Antibody Fv variants against a Pyramidobacter transcriptional regulator

The target is a winged helix-turn-helix transcriptional regulator from Pyramidobacter: MDQRDLQGCVAVFKAVAHPARLLILEALAQGELCACKIAELFPELDRTTVSKHLALMVEKNVLRVEKRGVNSYYSLGLTCLPGALECVRRALNGTPRGSADAPEQKCRCGCGGHKEDKK

The starting Fv, with heavy (HC) and light (LC) chains each numbered sequentially, is: VH: QVQLVQSGAEVKKPGASVKVSCKASGYTFTEYGMHWVRQAPGQGLEWMGYIYLSRGDTKYAQNFQDRVTMTRDTSISTAYMELSRLRSDDTAVYYCARGDPATARTGLAYWGQGTTVTVSS VL: DIVMSQSPSSLSASVGDRVTITCKSSQSLLDAILKRNYLAWYQQKPGKSPKLLIYWASSRASGVPDRFSGSGSGTDFTLTISSLQPEDFATYYCQQSLKLVTFGQGTKLEIK

This is the structural model for those sequences.
Amino acid sequence: MDQRDLQGCVAVFKAVAHPARLLILEALAQGELCACKIAELFPELDRTTVSKHLALMVEKNVLRVEKRGVNSYYSLGLTCLPGALECVRRALNGTPRGSADAPEQKCRCGCGGHKEDKK
Amino acid sequence: QVQLVQSGAEVKKPGASVKVSCKASGYTFTEYGMHWVRQAPGQGLEWMGYIYLSRGDTKYAQNFQDRVTMTRDTSISTAYMELSRLRSDDTAVYYCARGDPATARTGLAYWGQGTTVTVSS
Amino acid sequence: DIVMSQSPSSLSASVGDRVTITCKSSQSLLDAILKRNYLAWYQQKPGKSPKLLIYWASSRASGVPDRFSGSGSGTDFTLTISSLQPEDFATYYCQQSLKLVTFGQGTKLEIK
């Protein structure tokens, strides 16, 4: 991986390294949402705080934004990220430590390449 | 290692104000929000409000909206709740509480020890 | 505001019993986008701060014994203790966090 690729990957991972931004990724995995719907995920935050998260993610090309009339619609710029997040979630919630019934997980998210969700 | 340590008990007269502090340790203070919850003697839990400690965003329960102010001092990792125009039915134990992830709404996993506020003439 | 109603208000049980406590909300707590019910359960003993048991209706908090389980979706939720232990005699609260925060009125679980 050259320096440009390394810097780009670091920027993407930094842009998602926050609980609110991981939730935004999860919400957008099922399709685009307007800014108001995204703000509804965070009733404890002011709209400006949510807007700063969205702006950072757009700046780093994690999300895309498109104006349609008076509304801004957000979608994934990097469509692989929800899959990567799900892979991490499954690994974290996998075999309990010390379980005799799961000595070694053969397949983690994306390992083995046996079934791909093409939808 | 997460600790929330509250200020000591207070006795107040009706019409006064009280300011309860909650000092946090064992984590990065500004990555989380702080909730305030009270419990009158023999009664249930009553949510008062929330402050997001990074930006100071606040949300208050409707029945406290005109009397409560939640603030913080990030330099000493301390949140504050001030309740004004005290009445005898404000006599309660006041708790600060924090959830695990700041905005994931995973419940309130960490609680202060409580601060007893007594309002009597 | 979302109103939370628990039942029963109190209940007596013996060690080893299976106990259920119900919680009903005035509005659905299910977020259709994230597929989560923003409902939590707490245990509180006299003179102590509440302890989180369950979040997202069915997720057990860290350090909570397997005998505690949560279930339900939408407006109807249940906390179950599968085999009651002496340390489980306490007051239990449900809590919604879909729109701000509201607690149920509590259920007192007594030994008898």
């Amino acid at each position: 991986m050259d320096q440009r690729d390394l810097q780009g990957c670091v920027a993407v991972f930094k842009a998602v390294a926050h609980p609110a931004r991981l939730l935004i990724l999860e919400a957008l995995a099922q399709g685009e949402l307007c800014a108001c719907k995204i703000a509804e995920l965070f009733p404890e935050l002011d709209r400006t705080t949510v807007s700063k998260h969205l702006a950072l993610m757009v700046e780093k090309n994690v999300l895309r934004v498109e104006k349609r009339g008076v509304n801004s619609y957000y979608s994934l710029g990097l469509t692989c990220l929800p899959g990567a997040l799900e892979c991490v979630r499954r690994a974290l919630n996998g075999t309990p430590r010390g379980s005799a019934d799961a000595p070694e997980q053969k397949c983690r998210c994306g390992c083995g390449g046996h079934k791909e969700d093409k939808k | 290692q997460v600790q929330l340590v509250q200020s000591g008990a207070e006795v107040k007269k009706p019409g006064a104000s009280v300011k309860v502090s909650c000092k946090a340790s064992g984590y990065t203070f500004t990555e989380y929000g702080m909730h305030w919850v009270r419990q009158a003697p023999g009664q249930g839990l009553e949510w008062m409000g929330y402050i997001y400690l990074s930006r100071g965003d606040t949300k208050y329960a409707q029945n406290f909206q005109d009397r409560v102010t939640m603030t913080r001092d990030t330099s000493i990792s301390t949140a504050y709740m001030e309740l004004s125009r005290l009445r005898s039915d404000d006599t309660a134990v006041y708790y600060c509480a924090r959830g695990d992830p700041a905005t994931a709404r995973t419940g309130l996993a960490y609680w202060g020890q409580g601060t007893t506020v007594t309002v009597s003439s | 505001d979302i109103v939370m109603s628990q039942s029963p208000s109190s209940l007596s049980a013996s060690v080893g019993d299976r106990v259920t406590i119900t919680c009903k909300s005035s509005q659905s707590l299910l977020d259709a986008i994230l597929k989560r019910n923003y409902l939590a359960w707490y245990q509180q003993k006299p003179g102590k701060s509440p302890k989180l048991l369950i979040y997202w209706a069915s997720s057990r908090a860290s350090g909570v014994p397997d005998r505690f389980s949560g279930s339900g979706s939408g407006t109807d939720f249940t906390l179950t203790i599968s085999s009651l232990q002496p340390e489980d005699f306490a007051t239990y609260y449900c809590q919604q966090s879909l729109k701000l925060v509201t607690f149920g009125q509590g259920t007192k679980l007594e030994i008898k």

Every structure here, and every gain, loss or tie in binding, is computed rather than measured.

The first round makes LC I33M, in CDR-L1, where the isoleucine rests on target A27 and L33. With it, the binder is predicted to bind less avidly. No reliable pose emerges; perhaps flexible methionine fits this hydrophobic patch less snugly.

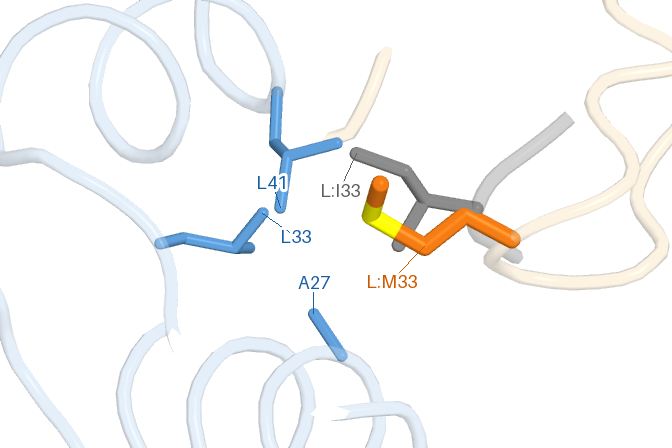
LC I33M near target A27, L33 and L41, with the old side chain gray, the new one orange and target residues blue. Each close-up shows one of several predicted models, with close polar atoms joined by dashes; the text goes by what most predictions agree on, which may be fewer bonds.

LC L34D replaces the neighboring leucine, which lies against target E26, A27 and L41. The predicted grip loosens. The binding geometry is uncertain, but a carboxylate would sacrifice hydrophobic contact and could repel target E26.

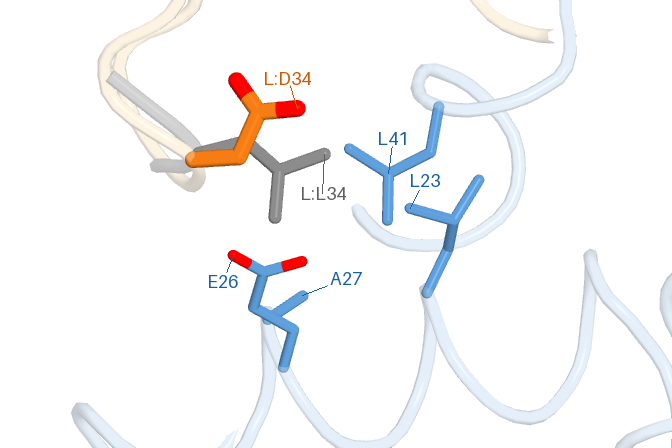
LC L34D laid onto the parent pose, beside target E26, A27 and L41.

LC I33L swaps the isoleucine on target A27 and L33 for its isomer. Computed affinity turns out lower. There is no trustworthy structure to inspect, though both substitutions here suggest that shape matters as well as hydrophobicity.

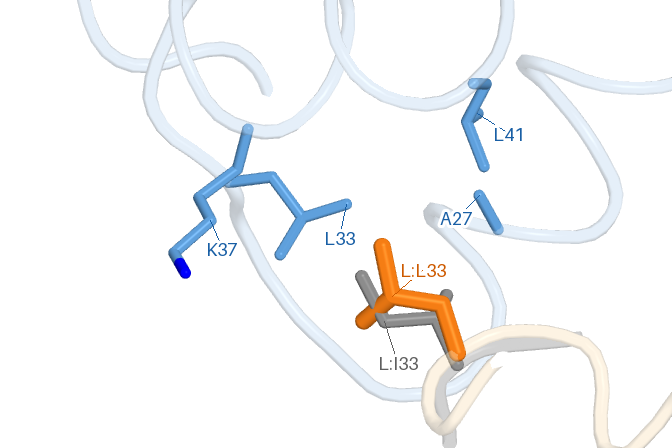
LC I33L with target A27, L33, K37 and L41.

LC L34H puts an imidazole where leucine meets target E26, A27 and L41. Relative to the parent sequence, still the starting Fv, it is expected to bind worse. Its placement is unresolved, but like aspartate, histidine may be too polar for this spot.

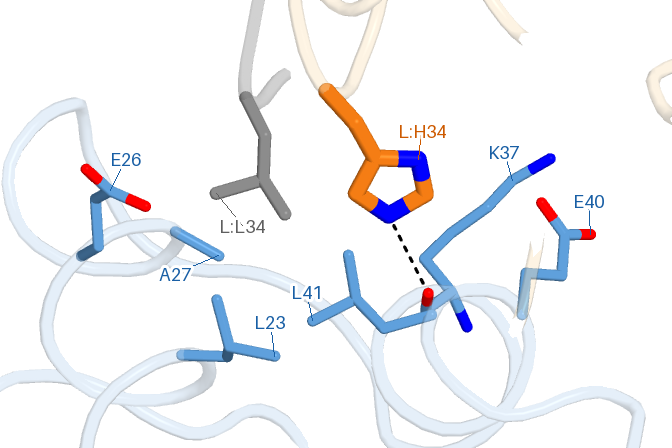
LC L34H among target L23, E26, A27 and L41.

HC G33A adds a methyl group in CDR-H1, at a glycine with no steady target contact. The binder is predicted to bind far more avidly, and this becomes the parent sequence. The alanine packs against target E44 and their backbones hydrogen-bond, while HC Y52 gains a hydrogen bond to the target P43 backbone. The methyl likely fills a small gap and steadies the loop.

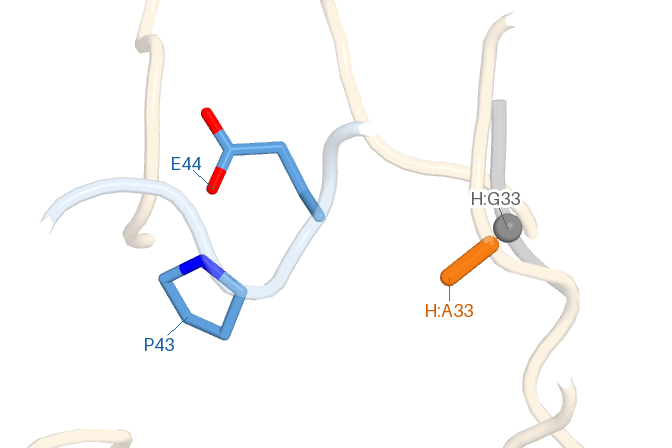
HC G33A by target P43 and E44, with the old binder laid onto the new pose.

HC L53R alters a CDR-H2 residue whose backbone hydrogen-bonds to target D46. The modelled grip loosens greatly. Without a dependable pose, one can only suspect that the long, charged side chain is hard to accommodate.

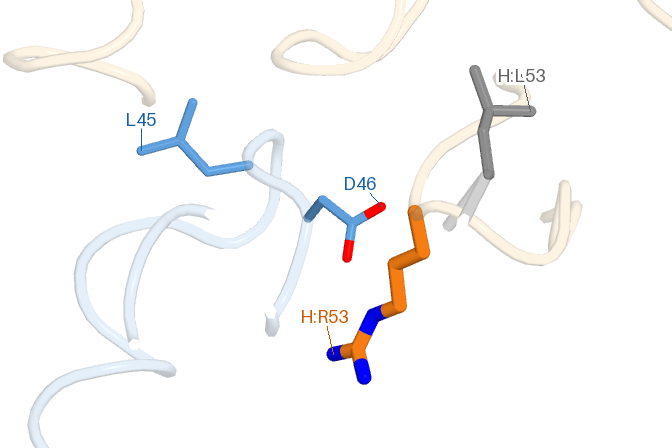
HC L53R near target L45 and D46.

HC R105G removes a CDR-H3 side chain lying on target L41 and P43. Predicted affinity comes out higher, and the mutation is kept. Glycine only grazes target P43 and E44, and LC L34 loses its contact with target E26. The contacts do not explain the gain; shedding bulk may let the loop settle more comfortably.

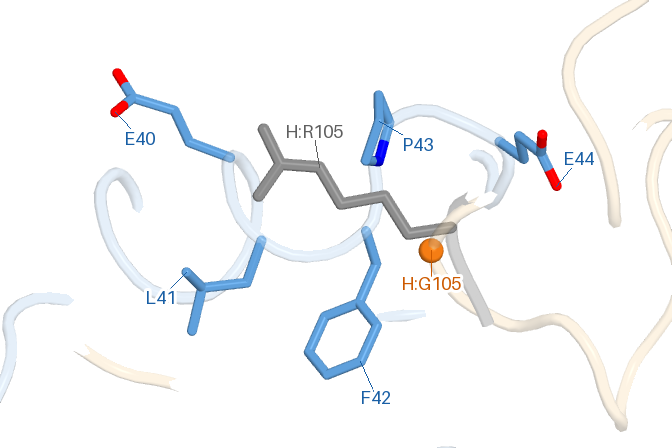
HC R105G alongside target residues E40 through E44.

HC P101A changes a CDR-H3 proline that by now just brushes target H18 and P19. It is expected to bind about as well as the parent sequence, which stays. Alanine skims those residues plus target A20, L23 and L45, and HC E31 picks up packing against target T49. The proline ring seems dispensable.

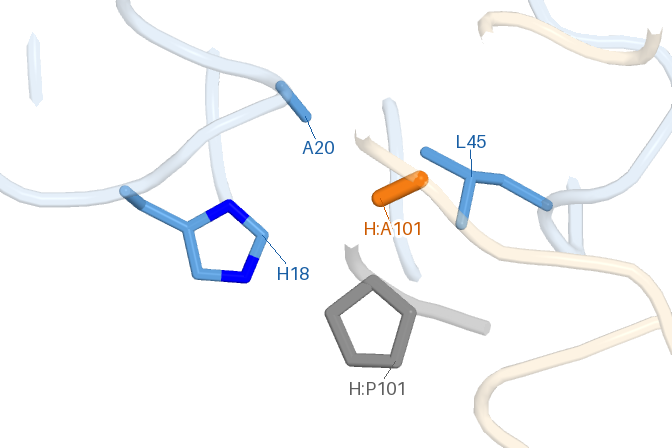
HC P101A with target H18, A20 and L45.

Next comes HC E31D+Y32L+Y52N. HC E31 hydrogen-bonds through its backbone to target D46 and T49, and HC Y32 leans on target L45. HC Y52 bonds to the target P43 backbone and covers target P43, L45, D46 and R47. This variant is predicted to bind far less avidly. HC D31 merely touches target T49, HC L32 keeps target L45, and HC N52 contacts only target D46, with a hydrogen bond. HC A33 and L53 lose their bonds to target E44 and D46. Despite some new packing elsewhere, the backbone network appears to unravel, though no single mutation can be blamed.

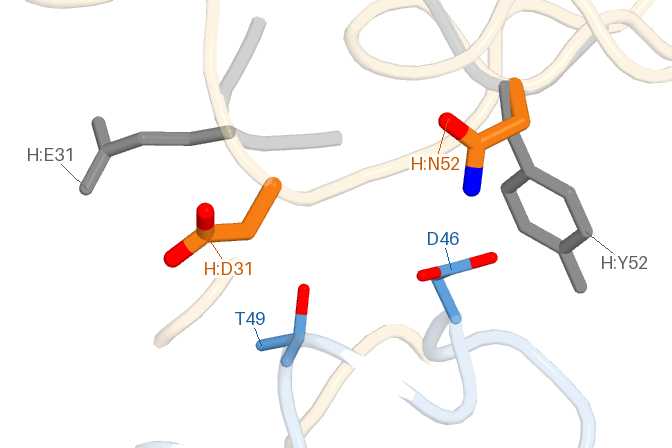
HC E31D+Y52N by target D46 and T49, with the old binder laid onto the new pose.

In HC L108D + LC K35T+Y38F, the original leucine grazes target E44, the lysine has no steady partner, and the tyrosine hydrogen-bonds to the target L41 backbone. The predicted grip weakens. Neither aspartate nor threonine engages the target, and phenylalanine only brushes target L41. The missing hydroxyl or the extra acid near target E44 could be responsible.

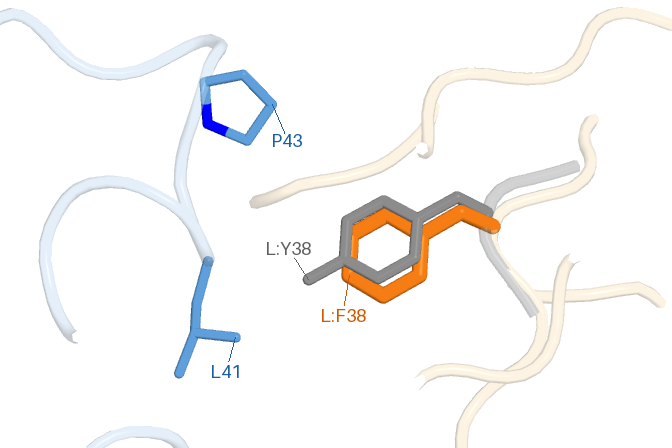
LC Y38F beside target L41 and P43.

LC K35L changes that unengaged lysine alone. Computed affinity is essentially unchanged, and the parent sequence stands. Leucine finds no steady contact either, so despite some added packing elsewhere, this side chain seems to contribute little.

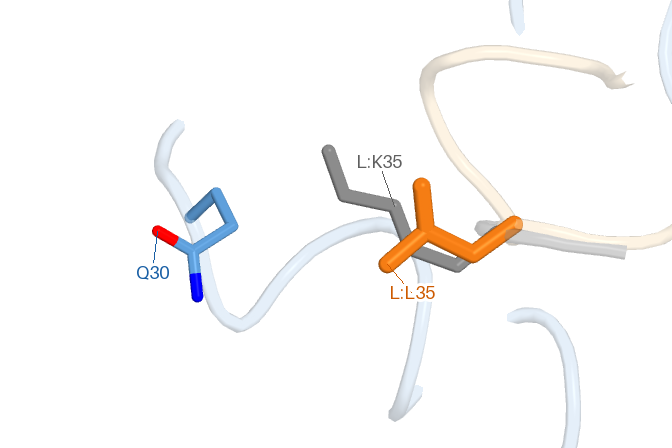
LC K35L near target Q30.

HC Y52F takes the hydroxyl from the tyrosine that bonds to the target P43 backbone and also lies over target L45, D46 and R47. It is predicted to bind worse than the parent sequence. Phenylalanine retains only target D46, suggesting that the hydrogen bond also holds the ring in place.

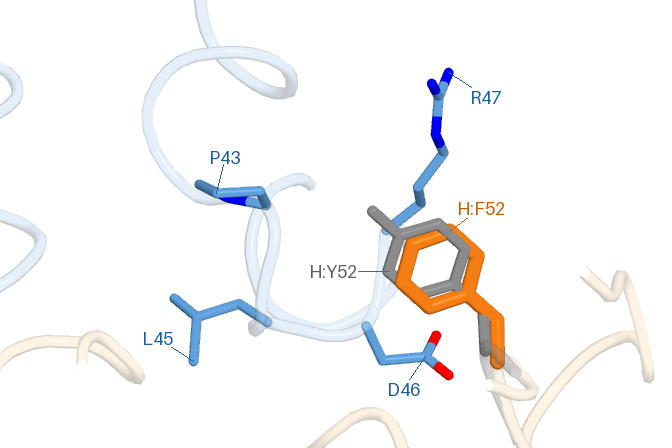
HC Y52F with target P43, L45, D46 and R47.

HC Y52N+T106S + LC I33V changes that same tyrosine, a threonine skimming target E44, and the isoleucine now nestled against target A27, L33, K37 and L41. The binder is computed to bind much less avidly. No convincing complex results; shrinking two well-packed side chains at once plausibly costs both chains contact with the target.

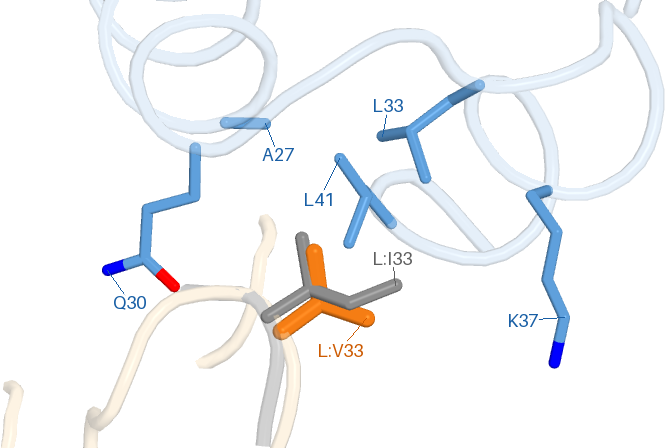
LC I33V among target A27, L33, K37 and L41.

HC G107R alters a CDR-H3 glycine whose backbone hydrogen-bonds to target E44. The expected grip slackens sharply. The variant cannot be placed with confidence, but arginine may simply lack room here, however attractive the nearby acid.

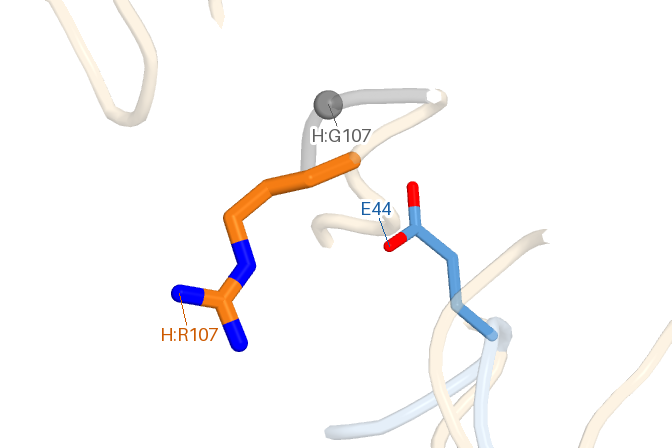
HC G107R laid onto the parent pose, next to target E44.

HC T30G strips a CDR-H1 threonine in light contact with target D46, T48 and T49. Predicted affinity ends up far lower. Glycine makes no steady contact, HC E31 and L53 lose their hydrogen bonds to target D46, and HC A33 loses its packing against target E44. A few contacts form elsewhere, but the threonine probably supports the loop shape on which its neighbors depend.

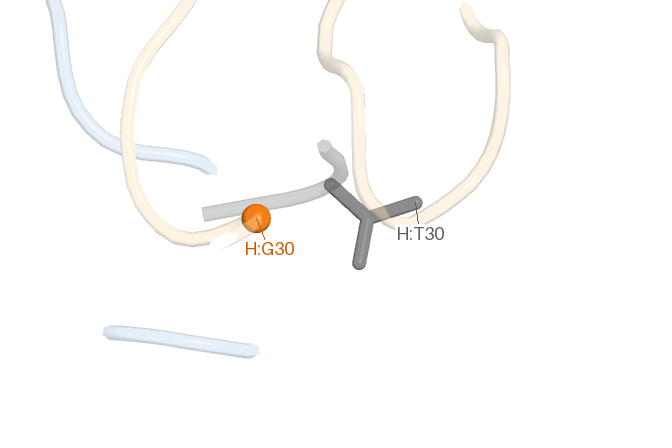
HC T30G, with no target residue close enough to draw.

HC E31Y+A104I + LC R36P spans three loops. The glutamate's backbone bonds to target D46 and T49, the alanine sits on target F42, and the arginine touches target L23 and forms a salt bridge with target E26. The variant is expected to bind far worse than the parent sequence. Tyrosine preserves both backbone bonds and isoleucine spreads over target A20, L23, F42 and L45, but proline loses the arginine's contacts. The lost salt bridge and a distorted CDR-L1 are plausible causes, though this round isolates neither.

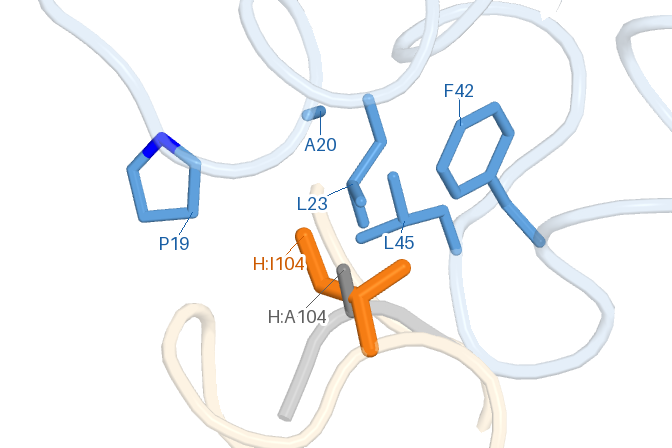
HC A104I with target P19, A20, L23, F42 and L45.

HC L53P+A102V + LC D31E replaces the leucine whose backbone bonds to target D46, an alanine grazing target P19, and an aspartate grazing target L41. The binder is predicted to bind more avidly, and all three are kept. Valine now packs against target P19 and glutamate against target L41, while HC R55 reaches target T48 and LC L34 regains target E26. Proline, which has no amide hydrogen, only brushes target D46. The added packing presumably outweighs the lost bond, but the credit belongs to the set.

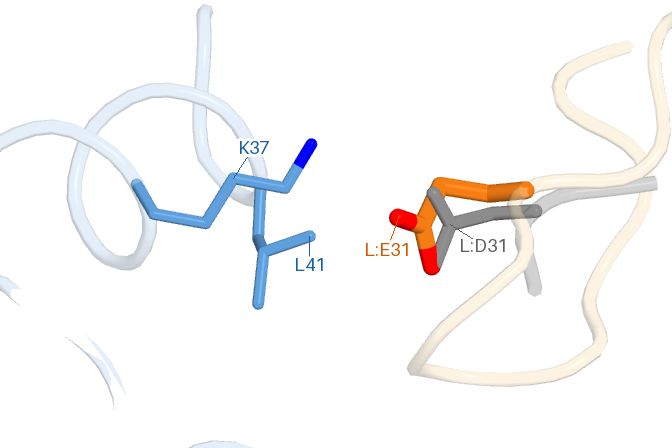
LC D31E beside target K37 and L41.

The best design carries HC G33A+L53P+A102V+R105G + LC D31E and is predicted, with a confident interface, to bind far better than the start: VH: QVQLVQSGAEVKKPGASVKVSCKASGYTFTEYAMHWVRQAPGQGLEWMGYIYPSRGDTKYAQNFQDRVTMTRDTSISTAYMELSRLRSDDTAVYYCARGDPVTAGTGLAYWGQGTTVTVSS VL: DIVMSQSPSSLSASVGDRVTITCKSSQSLLEAILKRNYLAWYQQKPGKSPKLLIYWASSRASGVPDRFSGSGSGTDFTLTISSLQPEDFATYYCQQSLKLVTFGQGTKLEIK

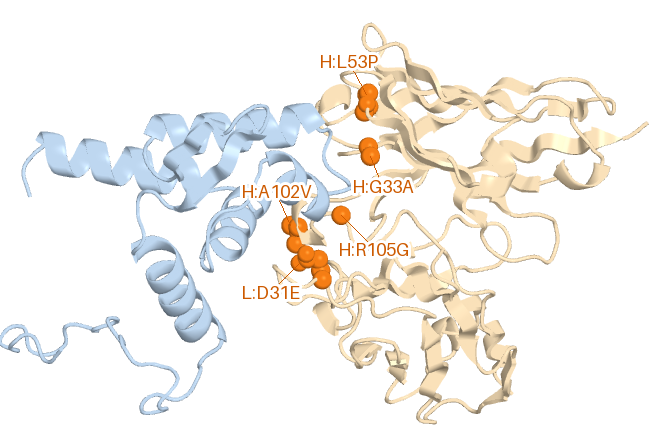
The final complex, with the target pale blue, the binder pale orange and side chains that differ from the start as orange spheres.

For this target, the predictions favor a heavy chain that hydrogen-bonds along target P43 to T49, largely through backbone atoms. That means alanine at HC 33, which joins HC H35 in holding target E44, tyrosine with its hydroxyl at HC 52, and threonine at HC 30, apparently supporting the backbone bonds of HC E31. In CDR-H3 they favor glycine over arginine at HC 105 and 107, with small hydrophobic residues at HC 102 and 104 meeting target P19 and F42.

On the light chain, they favor isoleucine at LC 33 and leucine at LC 34 against the patch around target A27 and L41. Combined mutations also point, less directly, to LC R36 for its salt bridge with target E26, and to LC E31 and Y38 for target L41. HC 101 and LC 35 look tolerant. The changes to avoid are polar residues at LC 34, reshaping LC I33, trimming HC Y52 or T30, and arginine at HC 53 or 107.